Editing a minibinder against a Bacillales 8-oxo-dGTP diphosphatase

One tyrosine of the target, 8-oxo-dGTP diphosphatase from Bacillales, meets both the first strand and the second helix of the starting 68-residue minibinder. The structures here are modelled, so every effect on binding is a prediction, not a measurement.

Target sequence: MYKYTICFIEQGDKLLLLNRDRPPAMGLWNGVGGKLEAGETPLAGVKREVVEETGLSLANFRYCGIVSWEVDQEDNGGMYVFRVSVPEHIKLNTPLRIDEGVLEWKDKSWVLGKGNHGMGVIIPNYLPAVLAGEACYEHRCIIDNNQLKSYEAIPISSDVDTLHAVIQASL

Starting binder: MEKKEASYKLIFDDGKFYVKFEGKYYSFKPGETPEEFLERVKKVMDEAGYKTRVFELHFLAFINQLLQ

The two are predicted to dock like this:
């Protein structure tokens, strides 16, 4: 069901974001993440992706729930959402070219600002709640013609590993 | 004693915005501002025993996209 992870990496008032130069979300700013490998838990997958894409080996990843979408009644997807903080003394200089695109520290105020088209139409809906540190939610987005038609919020368990195991068993 | 996490749906369809909560639909009253609507729905949720902070964040994010 959900085969992907996304991580919002924080340091102070900034988020480390990836501007992708290939699909999905080419040309847009996104969290760090990717596809889970066979047998990989969501937590193990997000840690691996963060190391692979940023070189940072971080601890204390926080599971924030899941996001799912339907775009133009065709493109369905979803992913496990995490957040993590970089200790203030560790520095990663940006912009940084990686294989997937360009990493850059962006101000949270810019990321969450009104009229920001650089984050696409999905992330702005759930990211404020993720950064507020509230309970885990499933964030269901329906998008038609590049416009958000509906957004459903459903409280879910904070136990990501049990949820993942239940989903795998039901497939 | 402890308030619960709410489940809800924000909908923008055919130029109309509404919130679905516990099987009921809430829409703007004539002349009501987004801030007044938000507070009215938050009160319904609060009186029903639900936390409202996450709803407020989602509402503001959704409305801000509609105003772009």
């Amino acid at each position: 069901m959900y085969k992907y992870t996304i991580c919002f990496i924080e340091q102070g008032d900034k988020l480390l974001l990836l501007n992708r130069d290939r699909p999905p979300a080419m040309g847009l700013w996104n969290g760090v993440g990717g596809k889970l490998e066979a047998g990989e838990t969501p937590l193990a997958g997000v840690k691996r992706e963060v190391v692979e894409e940023t070189g940072l080996s971080l601890a204390n990843f926080r599971y924030c729930g899941i996001v799912s979408w339907e775009v133009d009644q065709e493109d369905n997807g979803g992913m496990y959402v995490f957040r993590v903080s970089v200790p203030e003394h560790i520095k990663l200089n940006t912009p940084l070219r990686i294989d997937e695109g360009v990493l850059e520290w962006k101000d949270k105020s810019w990321v969450l600002g009104k009229g920001n088209h650089g984050m696409g139409v999905i992330i702005p809906n759930y990211l404020p709640a993720v950064l507020a540190g509230e309970a885990c939610y499933e964030h269901r987005c329906i998008i038609d013609n590049n416009q958000l038609k509906s957004y459903e919020a459903i409280p879910i368990s904070s136990d990501v590993d049990t949820l993942h195991a239940v989903i795998q068993a039901s497939l | 004693m402890e308030k619960k996490e709410a489940s809800y749906k924000l909908i923008f369809d055919d130029g109309k915005f509404y919130v679905k909560f516990e099987g009921k639909y809430y829409s703007f009253k004539p002349g009501e501002t987004p801030e007044e609507f938000l507070e009215r729905v938050k009160k319904v949720m609060d009186e029903a025993g639900y936390k409202t902070r996450v709803f407020e964040l989602h509402f503001l994010a959704f409305i801000n996209q509609l105003l772009q």

That tyrosine is Tyr151. All residues named with numbers above 100 are the target's, and the rest are the binder's. Each step edits the template, meaning the best design so far, and is compared with it.

1. Q: What comes of leucine in place of Phe12 and asparagine in place of Leu67? Phe12, on the strand, rests against Gln147 and pairs backbones with Lys149; Leu67, on the second helix, has no lasting target contact. A: The pair is predicted to be advantageous and enters the template. Leu12 keeps the pairing and leans on Lys149, while Asn67 stays free of the target. Neither edit can be credited alone.

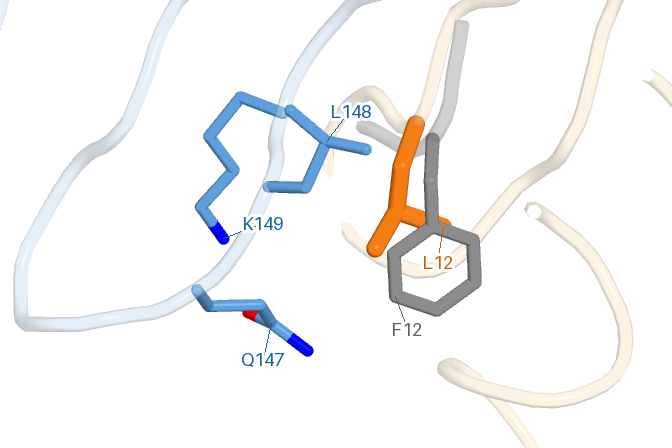
Leucine in place of Phe12 near Gln147 and Lys149, with the old side chain gray, the new one orange and target residues blue. These views use one predicted model apiece and draw its polar contacts as dashes; the text follows the consensus of the predictions, so the two can differ.

2. Q: What about isoleucine in place of Gln65, a second-helix residue that touches Val121 and hydrogen-bonds to its backbone and to Asn125? A: This is predicted to be damaging, so the template stands. Ile65 lies against Pro124 and Asn125, packing that may not repay the loss of both hydrogen bonds.

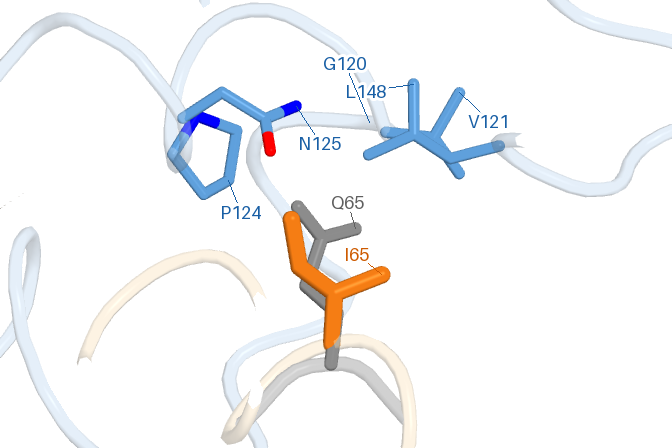
Isoleucine in place of Gln65, with Val121, Pro124 and Asn125.

3. Q: Val54, on the second helix, sits against Tyr137. How does alanine in place of Val54 fare? A: It is predicted to be advantageous and is carried forward. Ala54 touches Glu134 and Tyr137, and Leu57 gains Ala129, though Glu5 loses its packing against Tyr137 and Gln65 its bond to Val121. A smaller side chain may let the helix settle closer.

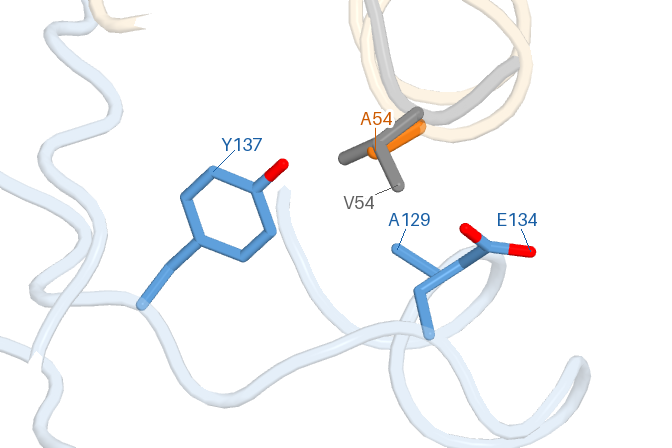
Alanine in place of Val54, with Ala129, Glu134 and Tyr137.

4. Q: With Gln65 now bonded only to Asn125, what does isoleucine in place of Gln65 do? A: Here it is predicted to be tolerated, with no gain, and is not kept. Ile65 contacts Val121, Pro124, Asn125 and Leu148, and this broader packing plausibly offsets the lost bond.

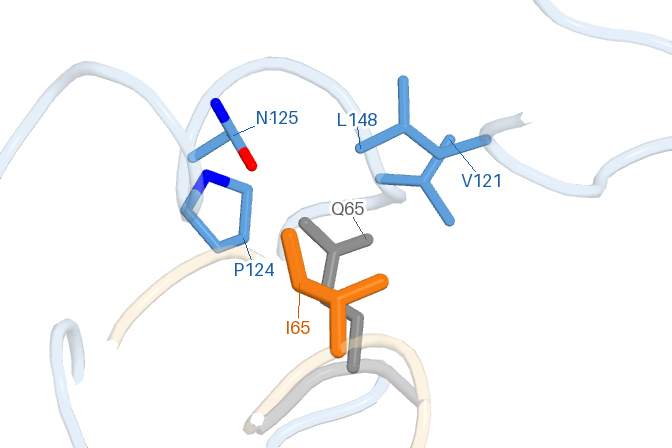
Isoleucine in place of Gln65, with Val121, Pro124, Asn125 and Leu148.

5. Q: What follows from histidine in place of Lys9, a strand residue lying against Glu152? A: The prediction is neutral, and Lys9 stays. His9 keeps that contact and hydrogen-bonds to Ser150, while Gln65 switches from Asn125 to Val121. The added bond may merely replace one to water.

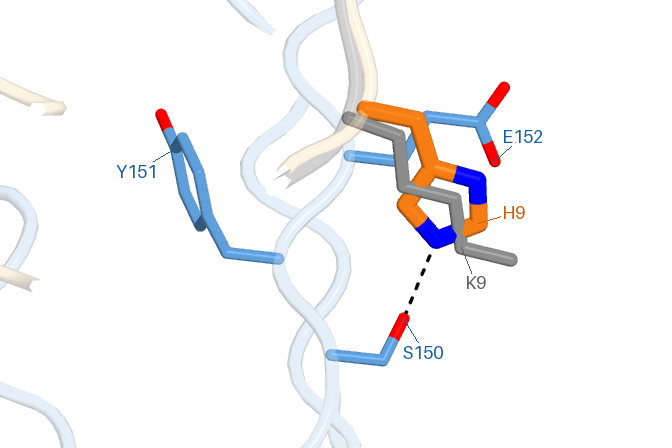
Histidine in place of Lys9, with Ser150, Tyr151 and Glu152.

6. Q: Ala6, in a loop, only grazes Tyr137, Ala153 and Pro155. Does proline in place of Ala6 matter? A: It is predicted to be tolerated, leaving the template unchanged. Pro6 is just as peripheral, which may explain the result, although Glu5 regains packing against Tyr137 and nears the like-charged Glu134.

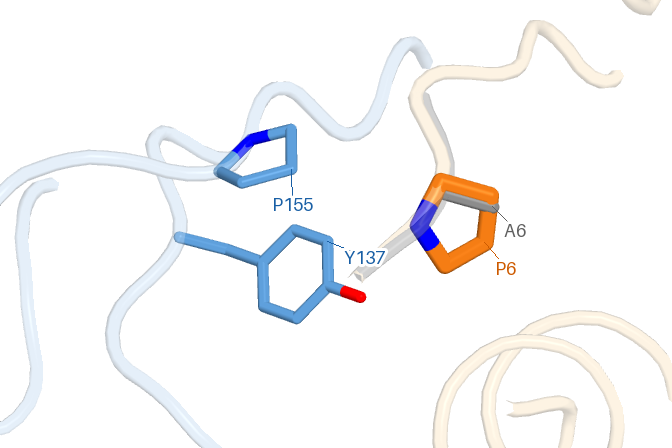
Proline in place of Ala6, with Tyr137 and Pro155.

7. Q: How about aspartate in place of Asn64, which meets Lys114 from the second helix? A: No real change is predicted, and Asn64 remains. Asp64 still meets Lys114 and bonds to the Gly115 backbone, and Gln65 recovers Val121. The cost of stripping water from a carboxylate may cancel these gains.

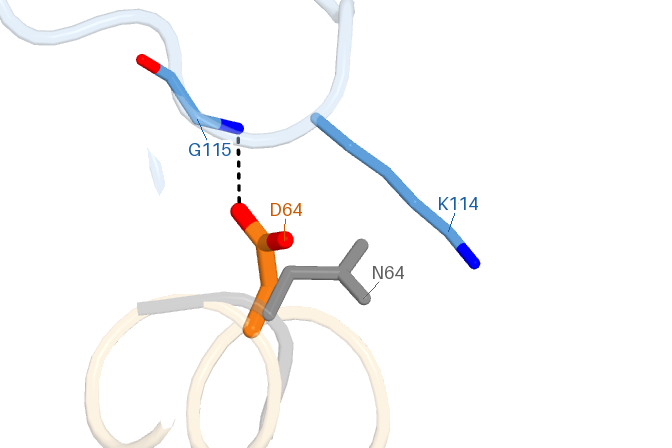
Aspartate in place of Asn64, with Lys114 and Gly115.

8. Q: On the second helix, Ala61 rests against Asn125 and Gln65 hydrogen-bonds to it. What happens with histidine in place of Ala61 and isoleucine in place of Gln65? A: Together they are predicted to be severely damaging and are dropped. The binder cannot be placed reliably, so its contacts are unknown. Since Ile65 alone is tolerated in this template, suspicion falls on the bulk of His61.

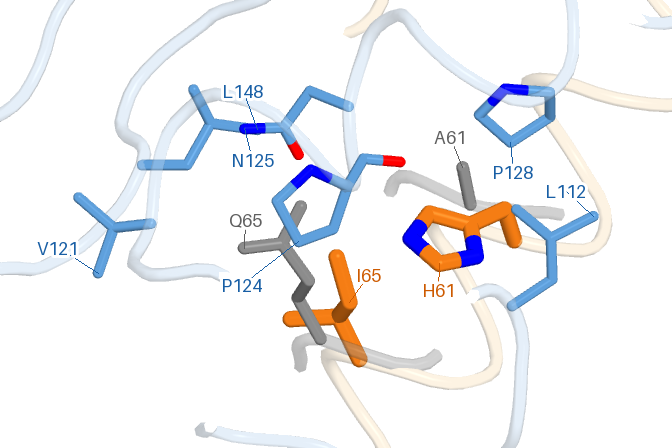
Histidine in place of Ala61 and isoleucine in place of Gln65, with Val121, Pro124, Asn125 and Pro128.

9. Q: Arg53, on the second helix, forms a salt bridge with Glu134. What does tyrosine in place of Arg53 bring? A: The edit is predicted to be tolerated but is not adopted. Tyr53 lies against Glu134 without the charge pairing, suggesting that the bridge contributes little.

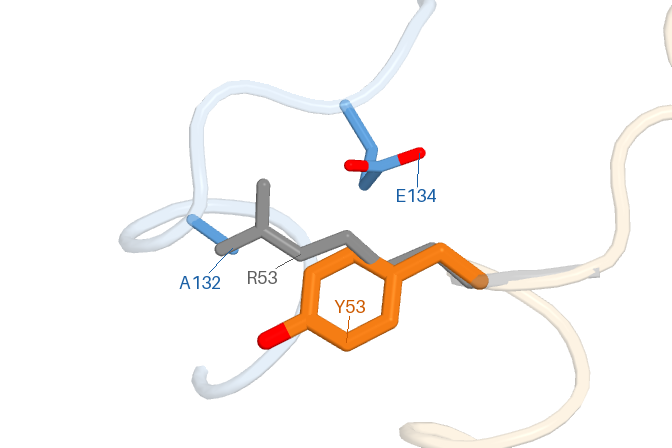
Tyrosine in place of Arg53, with Ala132 and Glu134.

10. Q: And aspartate in place of Arg53, reversing the charge that faces Glu134? A: This too is predicted to be tolerated, and the template holds. Asp53 makes no persistent target contact, so the position appears dispensable to the interface.

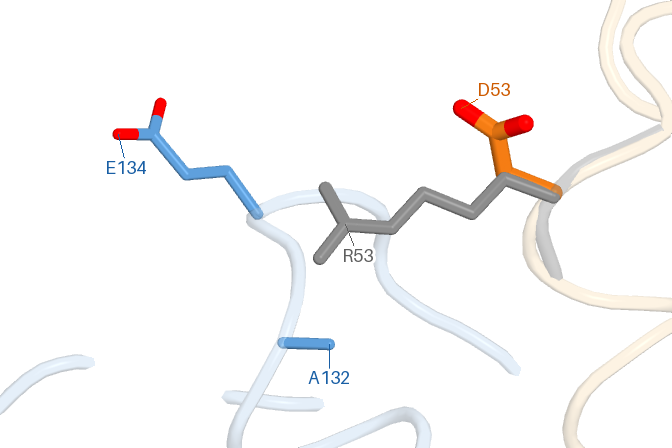
Aspartate in place of Arg53, with Ala132 and Glu134.

11. Q: Phe37, on the first helix, has no stable contact with the target. What is the effect of leucine in place of Phe37? A: It is predicted to be advantageous and joins the template. Leu37 also lies away from the target, while Gln65 trades its Asn125 bond for the Val121 backbone. The contacts do not explain the gain.

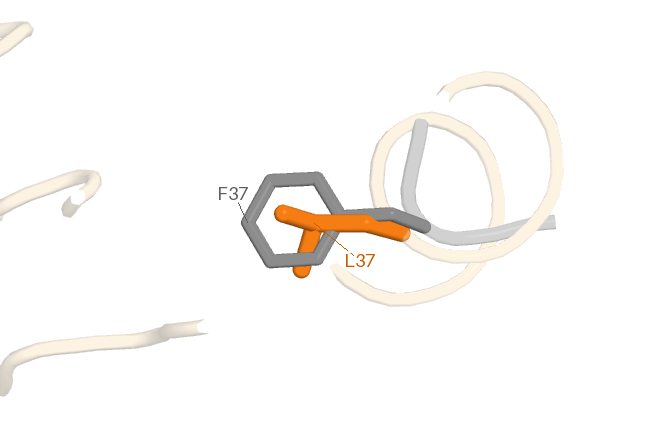
Leucine in place of Phe37, with no target residue near enough to draw.

12. Q: How does isoleucine in place of Gln65 fare when the glutamine bonds only to the Val121 backbone? A: It is predicted to be tolerated, and Gln65 stays. Ile65 again meets Val121, Pro124, Asn125 and Leu148. Packing seems able to replace either hydrogen bond, though perhaps not both.

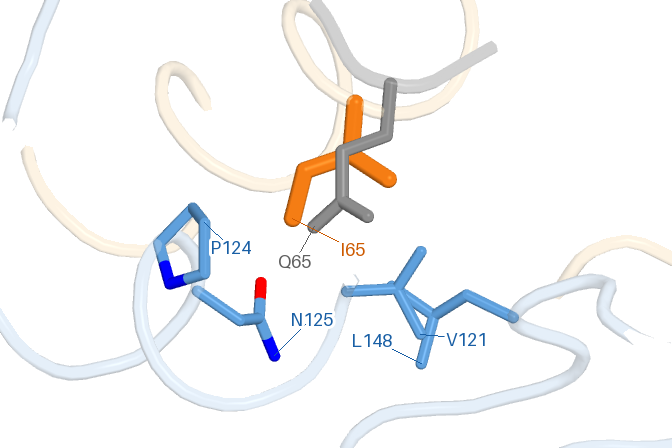
Isoleucine in place of Gln65, beside Val121, Pro124, Asn125 and Leu148.

13. Q: Arg53 now just brushes Ala132. What about lysine in place of Arg53? A: The predicted effect is neutral, so the edit is left out. Lys53 touches Glu134, and Phe62 gains a backbone hydrogen bond with Asn125. Position 53 again looks indifferent to its side chain.

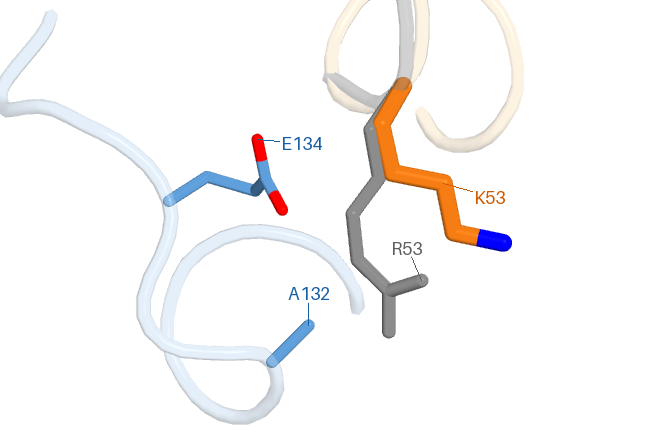
Lysine in place of Arg53, with Ala132 and Glu134.

14. Q: Leu57, on the second helix, covers Pro128 and Ala129. What does tryptophan in place of Leu57 do? A: It is predicted to be tolerated, without displacing the template. Trp57 keeps both contacts, reaches Ala132 and hydrogen-bonds to Glu134. There is apparently room here, but leucine may already supply the useful packing.

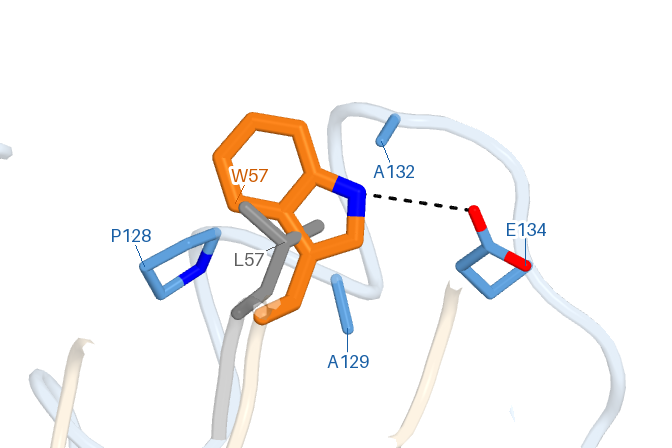
Tryptophan in place of Leu57, with Pro128, Ala129, Ala132 and Glu134.

15. Q: Ala54 touches Tyr137, and Ala61 touches Asn125. What comes of tryptophan in place of Ala54 with asparagine in place of Ala61? A: The combination is predicted to be strongly damaging and is discarded. Trp54 spreads over Ala129, Ala132, Gly133, Ala135 and Tyr137, Asn61 bonds to the Pro124 and Asn125 backbones, and Gln65 loses its Val121 bond. Either larger residue might push the helix out of position.

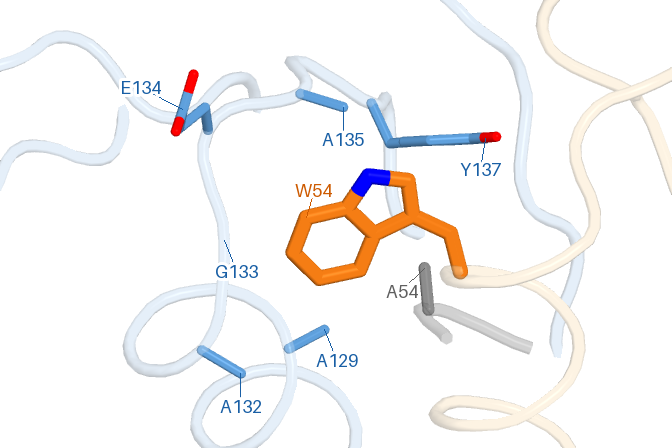
Tryptophan in place of Ala54, with Ala129, Ala132, Ala135 and Tyr137.

16. Q: On the strand, Tyr8 packs and pairs backbones with Ala153, while Leu12 does likewise with Lys149 and touches Gln147. What about glycine in place of Tyr8 and isoleucine in place of Leu12? A: These are predicted to be very damaging, and neither is kept. Ile12 holds Lys149, but Gly8 loses Ala153, and Glu5 lets go of Ala135, Tyr137 and Pro155. Flexible glycine may fray the strand, though its effect is not isolated.

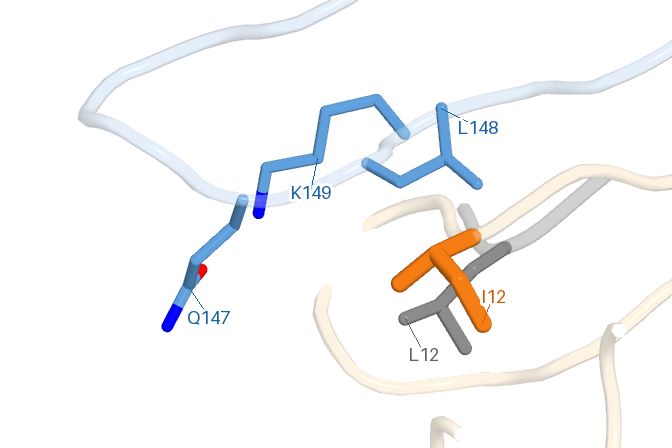
Isoleucine in place of Leu12, with Gln147, Leu148 and Lys149.

17. Q: What happens with lysine in place of Ala61, whose methyl group sits against Asn125? A: The edit is predicted to be severely damaging, and alanine stays. Lys61 contacts Pro124 and Pro128 and bonds to the Leu112 backbone, while Gln65 loses its Val121 bond. Together with the histidine and asparagine designs, this suggests little room at position 61.

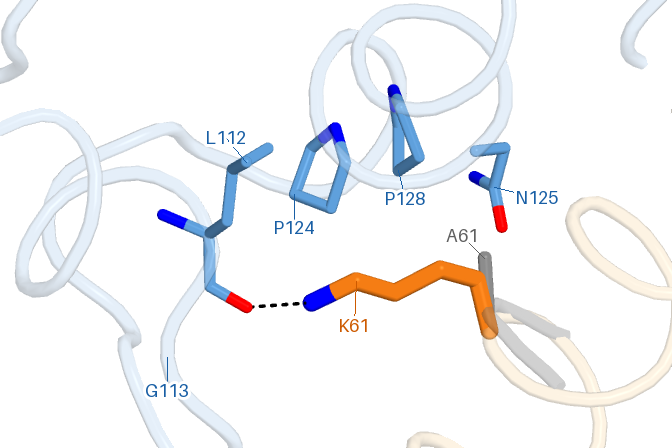
Lysine in place of Ala61, with Leu112, Pro124, Asn125 and Pro128.

18. Q: His58, on the second helix, lies against Ala129 and Tyr151 and hydrogen-bonds to that tyrosine. How does phenylalanine in place of His58 fare? A: It is predicted to be highly damaging and is rejected. Phe58 keeps both neighbours and adds Tyr137, His139 and Ala153, but cannot make the hydrogen bond. That bond probably matters more than the extra packing.

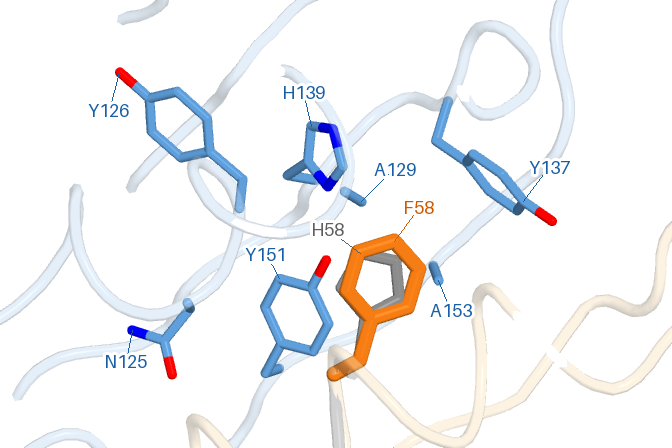
Phenylalanine in place of His58, with Ala129, Tyr137, His139 and Tyr151.

The best design is the template from step 11, carrying Leu12, Leu37, Ala54 and Asn67. Together these edits are predicted to be strongly advantageous over the start, and the interface is modelled with confidence.

Final binder: MEKKEASYKLILDDGKFYVKFEGKYYSFKPGETPEELLERVKKVMDEAGYKTRAFELHFLAFINQLNQ

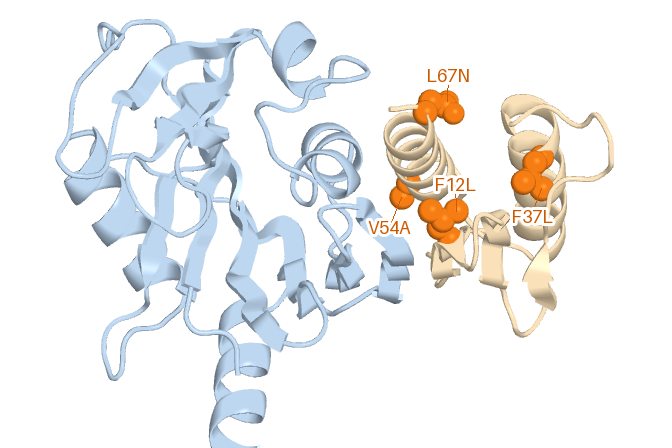
The final complex, with the target pale blue, the binder pale orange and side chains that differ from the start as orange spheres.

The predictions favor a binder strand whose positions 8, 10 and 12 pair backbones with the target's Ala153, Tyr151 and Lys149, using tyrosine, leucine and leucine, with Glu5 bonding to Tyr137 nearby. On the second helix, they favor histidine at 58 to hydrogen-bond with Tyr151, and small side chains at 54 and 61. Hydrophobic Leu57 covers Pro128 and Ala129, and Phe62, never varied, covers Leu148, Ser150 and Tyr151. Position 53 is permissive, and isoleucine at 65 at best matches glutamine. The predictions disfavor bulk at 61, phenylalanine at 58 and, less certainly, tryptophan at 54 or glycine at 8.